# Mutating a nanobody against the chaperone NapD

The target is the chaperone NapD from Rhizobium: MVDAPAVWHISSAVVVAHPARAVEVAATIARFPDVEVHAVSGSKIVIVIEGERLGALGDRLIEISALAGVVSANMVFEQTMPQENTP

The starting nanobody, numbered sequentially rather than by an antibody scheme: QVQLQESGGGLVQPGGSLRLSCAASGLTSTTVISSWYRQAPGKERELVATTISTGRSAQYADSVKGRFTISRDNAKNTVSLQMNSLKPEDTAVYYCNLNVVEGGGSESYWGQGTQVTVSS

In silico complex, binder last:
């Protein structure tokens, strides 16, 4: 038995994309296993990212910000929860 | 004007069940993350359950895991907490919290709280 993560991170973020590319960018982002696309409106794509490490969420946002057509990707809300898989 | 109305609290015997509900009105954007917190007298407010608007993920505090279930009805813009096998330690004011993403940022909205008392 390896150690379970101490907390689970759940965050919402706003991705800004060029308006003409927002739908295609959202489709690309939706393929990431730790990301859920909540809404697409004009240039803005609202997403939820979750995982065991805050650093992993940050790394994913950097990856998203580097996608073609993306202007920015910023976390706008964060909360943490004790992990449900404790003994 | 955003308003959250919590309901379903009350007095219940140990082992009993309650279902809390939180209805939101006045929102111009959909809720992204919905949560229930609780605060017992003399204690800090603690996160009890959280879910994302798609229902794909739900997380629970260890103290309620297996006994509480959070659910969300996006069509009715409501979030619920089914509480089973209640214990005196679950006595607290329960608060609904909604995270809504707007205009490049986010807002958190809180209900006024509903009292849950578990006592024989």
């Amino acid at each position: 038995m390896v150690d379970a993560p101490a907390v689970w991170h759940i965050s919402s973020a706003v991705v800004v994309a060029h308006p003409a590319r927002a739908v295609e960018v959202a489709a690309t982002i939706a393929r990431f296993p730790d990301v859920e696309v909540h809404a697409v409106s004009g240039s803005k794509i609202v997403i939820v990212i979750e995982g065991e490490r805050l650093g992993a969420l940050g790394d994913r946002l950097i990856e998203i910000s580097a996608l073609a057509g993306v202007v920015s990707a910023n976390m706008v809300f964060e909360q943490t929860m004790p992990q449900e898989n404790t003994p | 004007q955003v308003q959250l109305q919590e309901s379903g609290g009350g007095l219940v015997q140990p082992g009993g069940s309650l279902r809390l509900s939180c209805a939101a009105s006045g929102l111009t954007s959909t809720t992204v993350i919905s949560s229930w917190y609780r605060q017992a007298p003399g204690k800090e407010r603690e996160l009890v359950a959280t879910t994302i608007s798609t229902g794909r993920s739900a997380q629970y505090a260890d103290s309620v895991k297996g006994r509480f279930t959070i659910s969300r009805d996006n069509a009715k813009n409501t979030v619920s907490l089914q509480m089973n096998s209640l214990k005196p330690e679950d006595t607290a004011v329960y608060y609904c919290n909604l995270n809504v993403v707007e205009g490049g940022g986010s807002e958190s909205y809180w209900g006024q709280g509903t009292q849950v008392t578990v006592s024989s």

All structures and binding changes here are computed, and none has been checked by measurement.

## Round 1: S53->R

Binder S53, in CDR2, hydrogen-bonds to target H38. If S53->R is engineered in, the target is predicted to find the binder a looser partner. Arginine rests against H38 without the bond, and binder T54 loses contact with target E36. The long side chain probably crowds this spot.

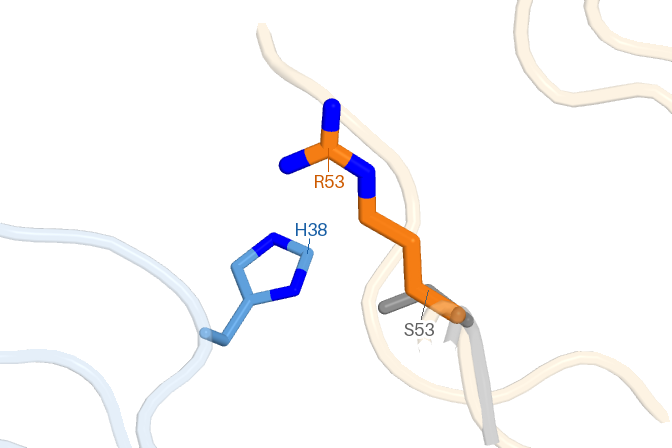
S53->R beside target H38, with the old side chain gray, the new one orange and target residues blue. Dashes in these pictures mark polar contacts in a single prediction; the text counts only contacts that most of the models share.

## Round 2: N99->R and S106->R

In CDR3, N99 hydrogen-bonds to target S12 and touches F77, while S106 lies against target V76 and bonds to its backbone. This variant is thought to leave the binder far less able to bind. No reliable complex emerges. Either arginine may be too bulky to replace a short polar contact.

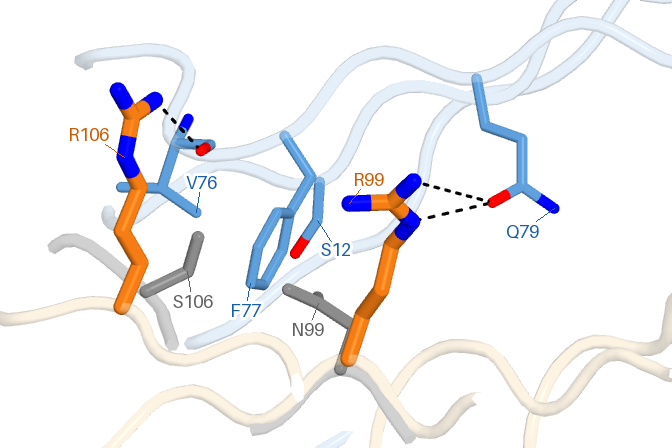
N99->R and S106->R with target S12, V76, F77 and Q79.

## Round 3: S53->N and Q59->M

Both positions are in CDR2: S53 bonds to target H38, and Q59 lies across target W8, I10 and M81. The predicted outcome for engagement is a loss. The binder's placement becomes uncertain, so contacts cannot tell us which mutation is responsible.

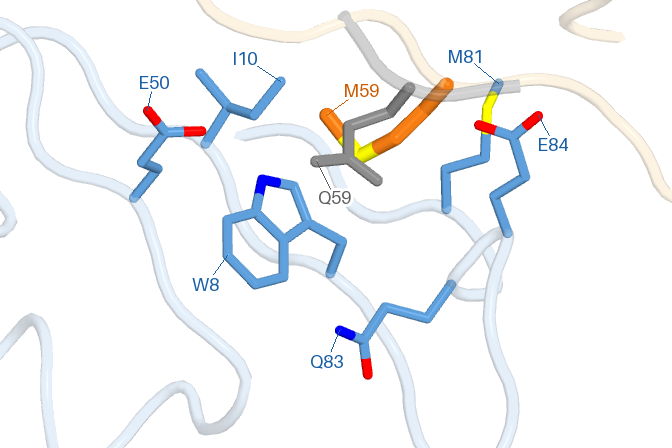
Q59->M near target W8, I10 and M81.

## Round 4: T54->A

T54, in CDR2, leans on target E36. In silico, T54->A should lower affinity sharply. The model settles on no dependable arrangement. Alanine lacks a hydroxyl, which suggests that a polar group matters beside this carboxylate.

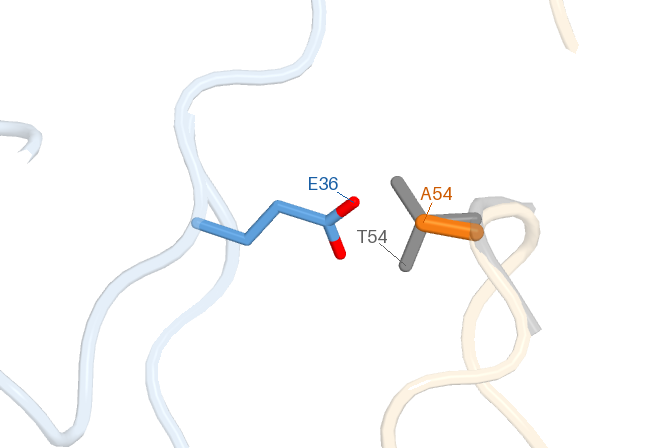
T54->A beside target E36.

## Round 5: S57->L and V101->I

S57 in CDR2 hydrogen-bonds to target E50, and V101 in CDR3 contacts target V46 and V76. With both mutations, the target is expected to find the binder a much looser partner. The docking is unreliable. Leucine puts a hydrocarbon beside a charge and isoleucine adds bulk, so either could contribute.

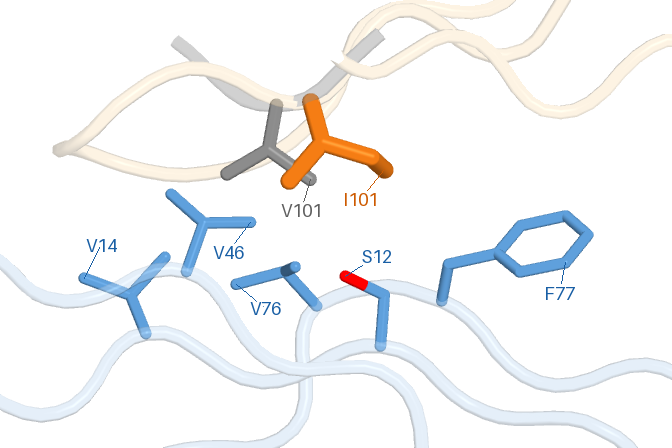
V101->I among target V14, V46 and V76.

## Round 6: S35->T and Q59->Y

S35 in CDR1 hydrogen-bonds to target Q79, and Q59 covers target W8, I10 and M81. This variant is predicted to be less able to bind. Both positions keep their contacts, and tyrosine adds packing and a hydrogen bond with target E50. However, binder N99 loses its bond to target S12, so a local gain may carry a cost elsewhere.

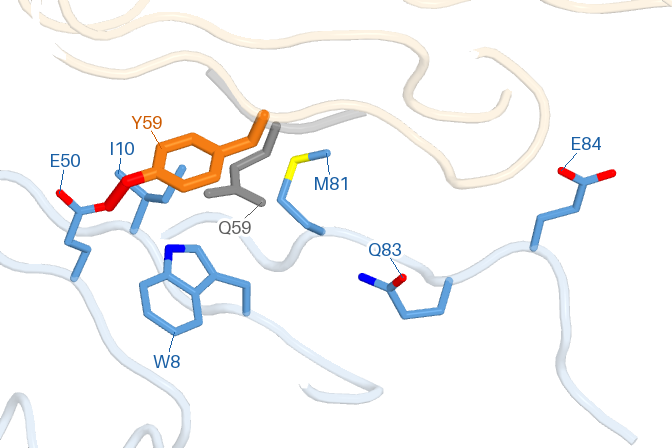
Q59->Y with target W8, I10, E50 and M81.

## Round 7: I33->E

I33, in CDR1, nestles against target I10 and F77. The computed outcome of I33->E is a large loss of engagement. No trustworthy complex results, probably because burying a carboxylate among hydrophobic side chains strips away its water without compensation.

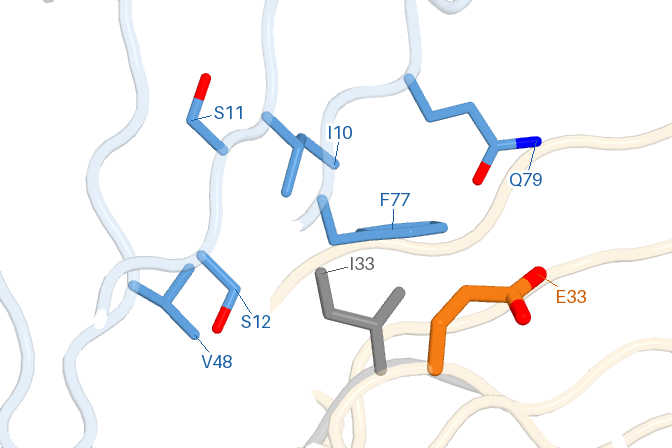
I33->E near target I10 and F77.

## Round 8: T54->S

T54 touches target E36 without hydrogen-bonding to it. In silico, T54->S should raise affinity. Serine now bonds to E36. Read alongside the alanine result, this suggests that the hydroxyl is useful and orients more easily without threonine's methyl. T54->S enters the working design.

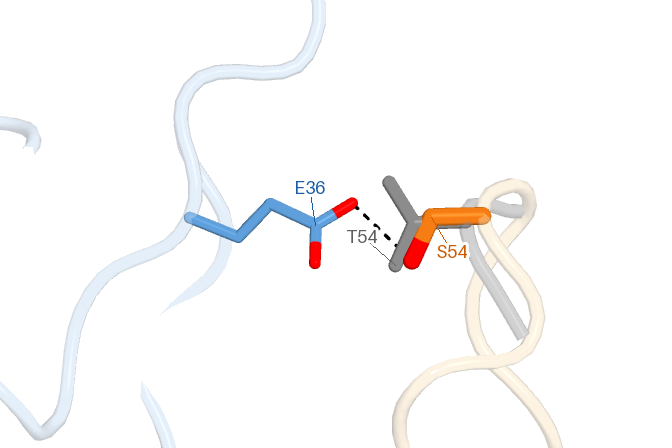
T54->S beside target E36.

## Round 9: I52->T

I52, in CDR2, contacts target E36 and V48. With I52->T, the target is predicted to find the binder an essentially unchanged partner. Threonine keeps V48 and hydrogen-bonds to E36, while binder V32 reaches target V46 and the binder G103 backbone bonds to target K44. These gains may merely offset lost hydrophobic surface. The working design retains isoleucine.

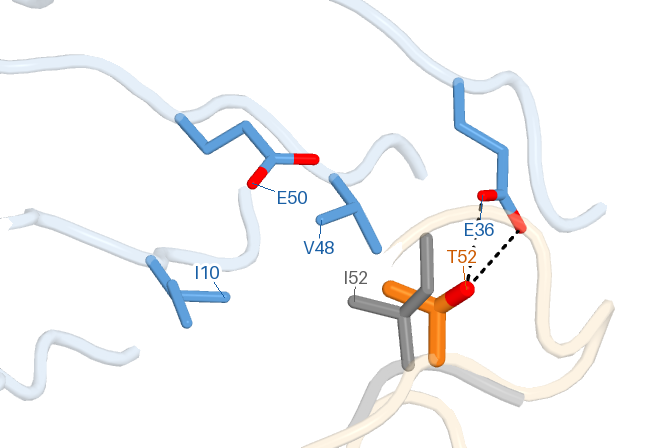
I52->T with target E36 and V48.

## Round 10: G105->S and S108->T

In CDR3, G105 grazes target V76 and S108 grazes target F77. This variant is thought to leave the binder better able to bind. S105 makes no lasting contact, but T108 settles against F77. Binder V32 and I33 gain target V46 and S12, respectively. Binder Q59 leaves target M81, and binder D62 moves away from the like-charged target E84. Improved packing is plausible, though neither mutation is tested alone. Both join the working design.

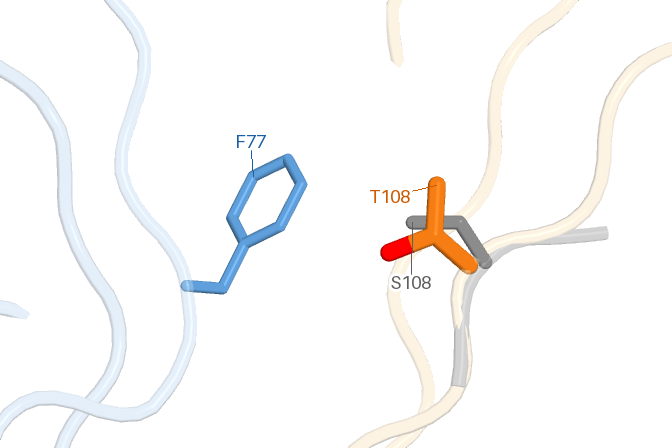
S108->T beside target F77.

## Round 11: S35->I and S106->D

S35 hydrogen-bonds to target Q79, and S106 to the backbone of target V76. The modelled outcome for engagement is a heavy loss. I35 touches target F77 and Q79, and D106 still touches V76, but both bonds disappear. Binder T50 also loses its Q79 bond, and both T50 and Q59 leave target I10. Packing apparently cannot replace this polar network.

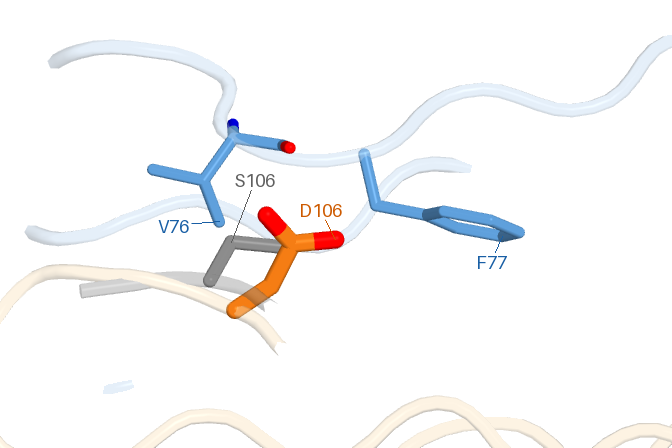
S106->D near target V76 and F77.

## Round 12: T50->L and S106->T

T50 in CDR2 bonds to target Q79 and contacts I10 and M81, while S106 bonds to the target V76 backbone. In silico, this pair should lower affinity greatly. Leucine keeps the packing but cannot bond to Q79, and T106 switches its bond to target S12. Binder V32 shifts from target V46 to V48, binder I33 leaves target S11 and S12, and binder R56 reaches target P33 and D34. Losing the original bonds may let the binder slip.

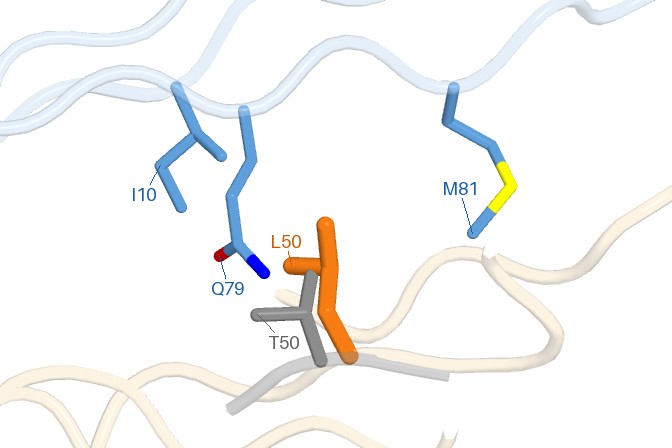
T50->L with target I10, Q79 and M81.

## Round 13: I33->D and S35->T

In CDR1, I33 now contacts target I10, S11, S12 and F77, and S35 bonds to target Q79. With these mutations, the target is predicted to find the binder a far looser partner. The complex cannot be placed with confidence. Aspartate is the likelier cause, given the result with glutamate alone, though threonine may contribute.

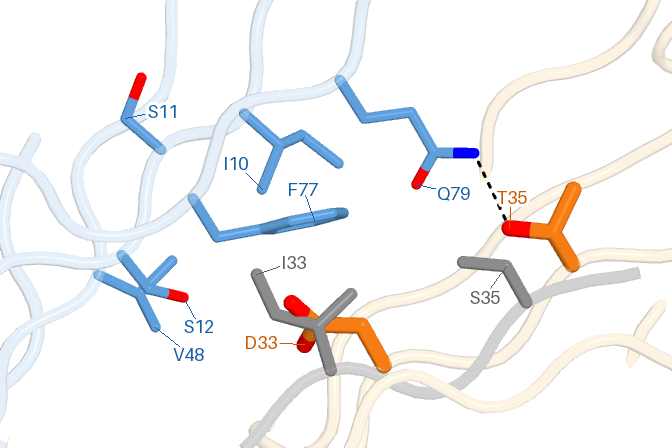
I33->D and S35->T near target I10, F77 and Q79.

## Round 14: T31->P and G104->L

T31 in CDR1 brushes target H38, and G104 in CDR3 brushes target V14 and K44. This variant is expected to be better able to bind. Proline remains peripheral, and leucine extends its light contact to target V16 and V76. The binder T30 backbone gains a bond to H38 and binder V32 reaches target S12, although binder D62 again approaches target E84. Both mutations may stiffen their loops, but their effects cannot be separated. The working design takes both.

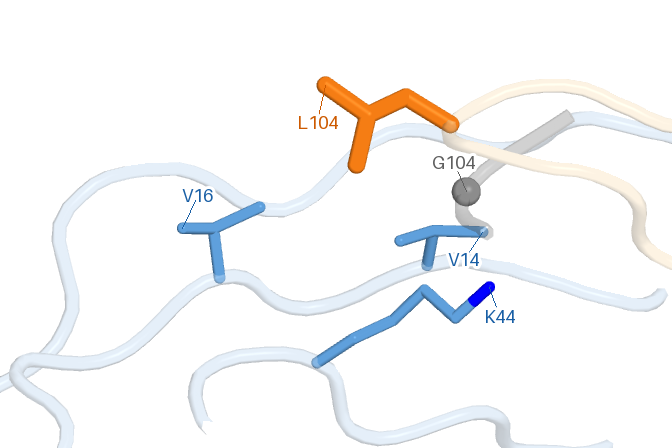
G104->L near target V14, V16 and K44.

## Round 15: S57->T

S57 hydrogen-bonds to target E50. The predicted outcome of S57->T for engagement is little or no change. Threonine preserves the bond and adds packing against E50, so its methyl seems tolerated without being useful. Serine stays.

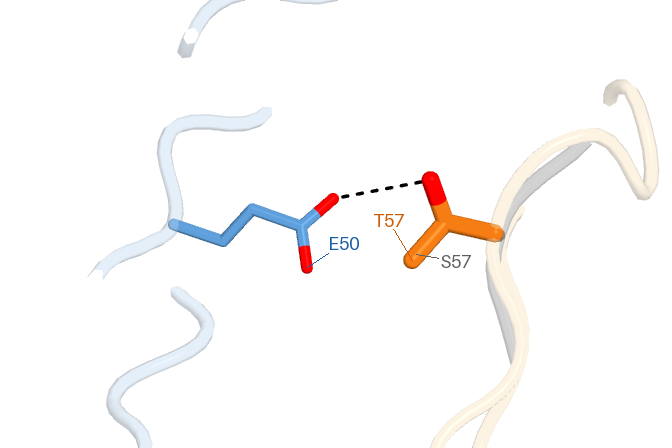
S57->T beside target E50.

## Round 16: I52->T and S57->T

I52 contacts target E36 and V48, and S57 bonds to target E50. In silico, the pair should not appreciably alter affinity. T52 keeps its packing and bonds to E36, but T57 only skims E36 and E50, and binder R56 loses its salt bridge to E36. Binder I33 and S53 add packing on target V48 and H38, respectively. Gains and losses appear to cancel, and the working design stands.

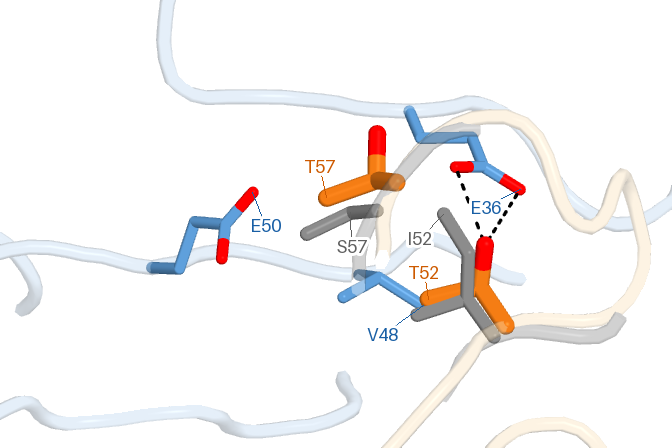
I52->T and S57->T with target E36, V48 and E50.

## Round 17: S53->G and R56->K

In CDR2, S53 bonds to target H38, and R56 forms a salt bridge with target E36. With both mutations, the target is predicted to find the binder much the same partner. Both interactions fade to slight contact, while the binder S54 backbone gains a bond to E36, perhaps compensating. Neither original interaction seems indispensable, and neither mutation is kept.

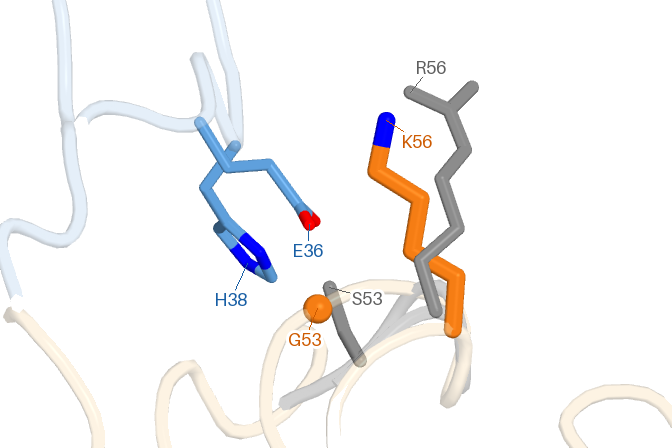
S53->G and R56->K with target E36 and H38.

## The final design and what NapD wants

The best design carries T31->P, T54->S, G104->L, G105->S and S108->T, and is predicted to bind far better than the start: QVQLQESGGGLVQPGGSLRLSCAASGLTSTPVISSWYRQAPGKERELVATTISSGRSAQYADSVKGRFTISRDNAKNTVSLQMNSLKPEDTAVYYCNLNVVEGLSSETYWGQGTQVTVSS

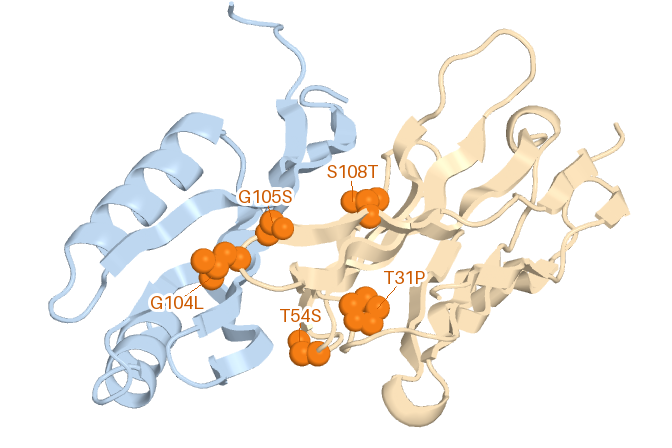
The final complex, with the target pale blue, the binder pale orange and side chains that differ from the start as orange spheres.

The predictions favor hydrophobic side chains against the target's strands: binder I33 on target I10 and F77, and binder V32 and V101 around target V46. They disfavor acids at binder position 33.

Around this core, they favor retaining the hydrogen bonds from binder S35, Y37 and T50 to target Q79, from binder N99 to target S12, and from binder S106 to the target V76 backbone. The evidence here comes from paired mutations, and Y37 is untested.

Facing target E36, binder position 54 does best with serine and worst with alanine. Positions 52 and 57 tolerate threonine, and position 53 seems to prefer a small residue to arginine. The remaining predicted gains come from paired changes at the interface's edge in CDR1 and CDR3. What the predictions discourage is buried charge, extra bulk at short polar contacts, and trading the central hydrogen bonds for packing.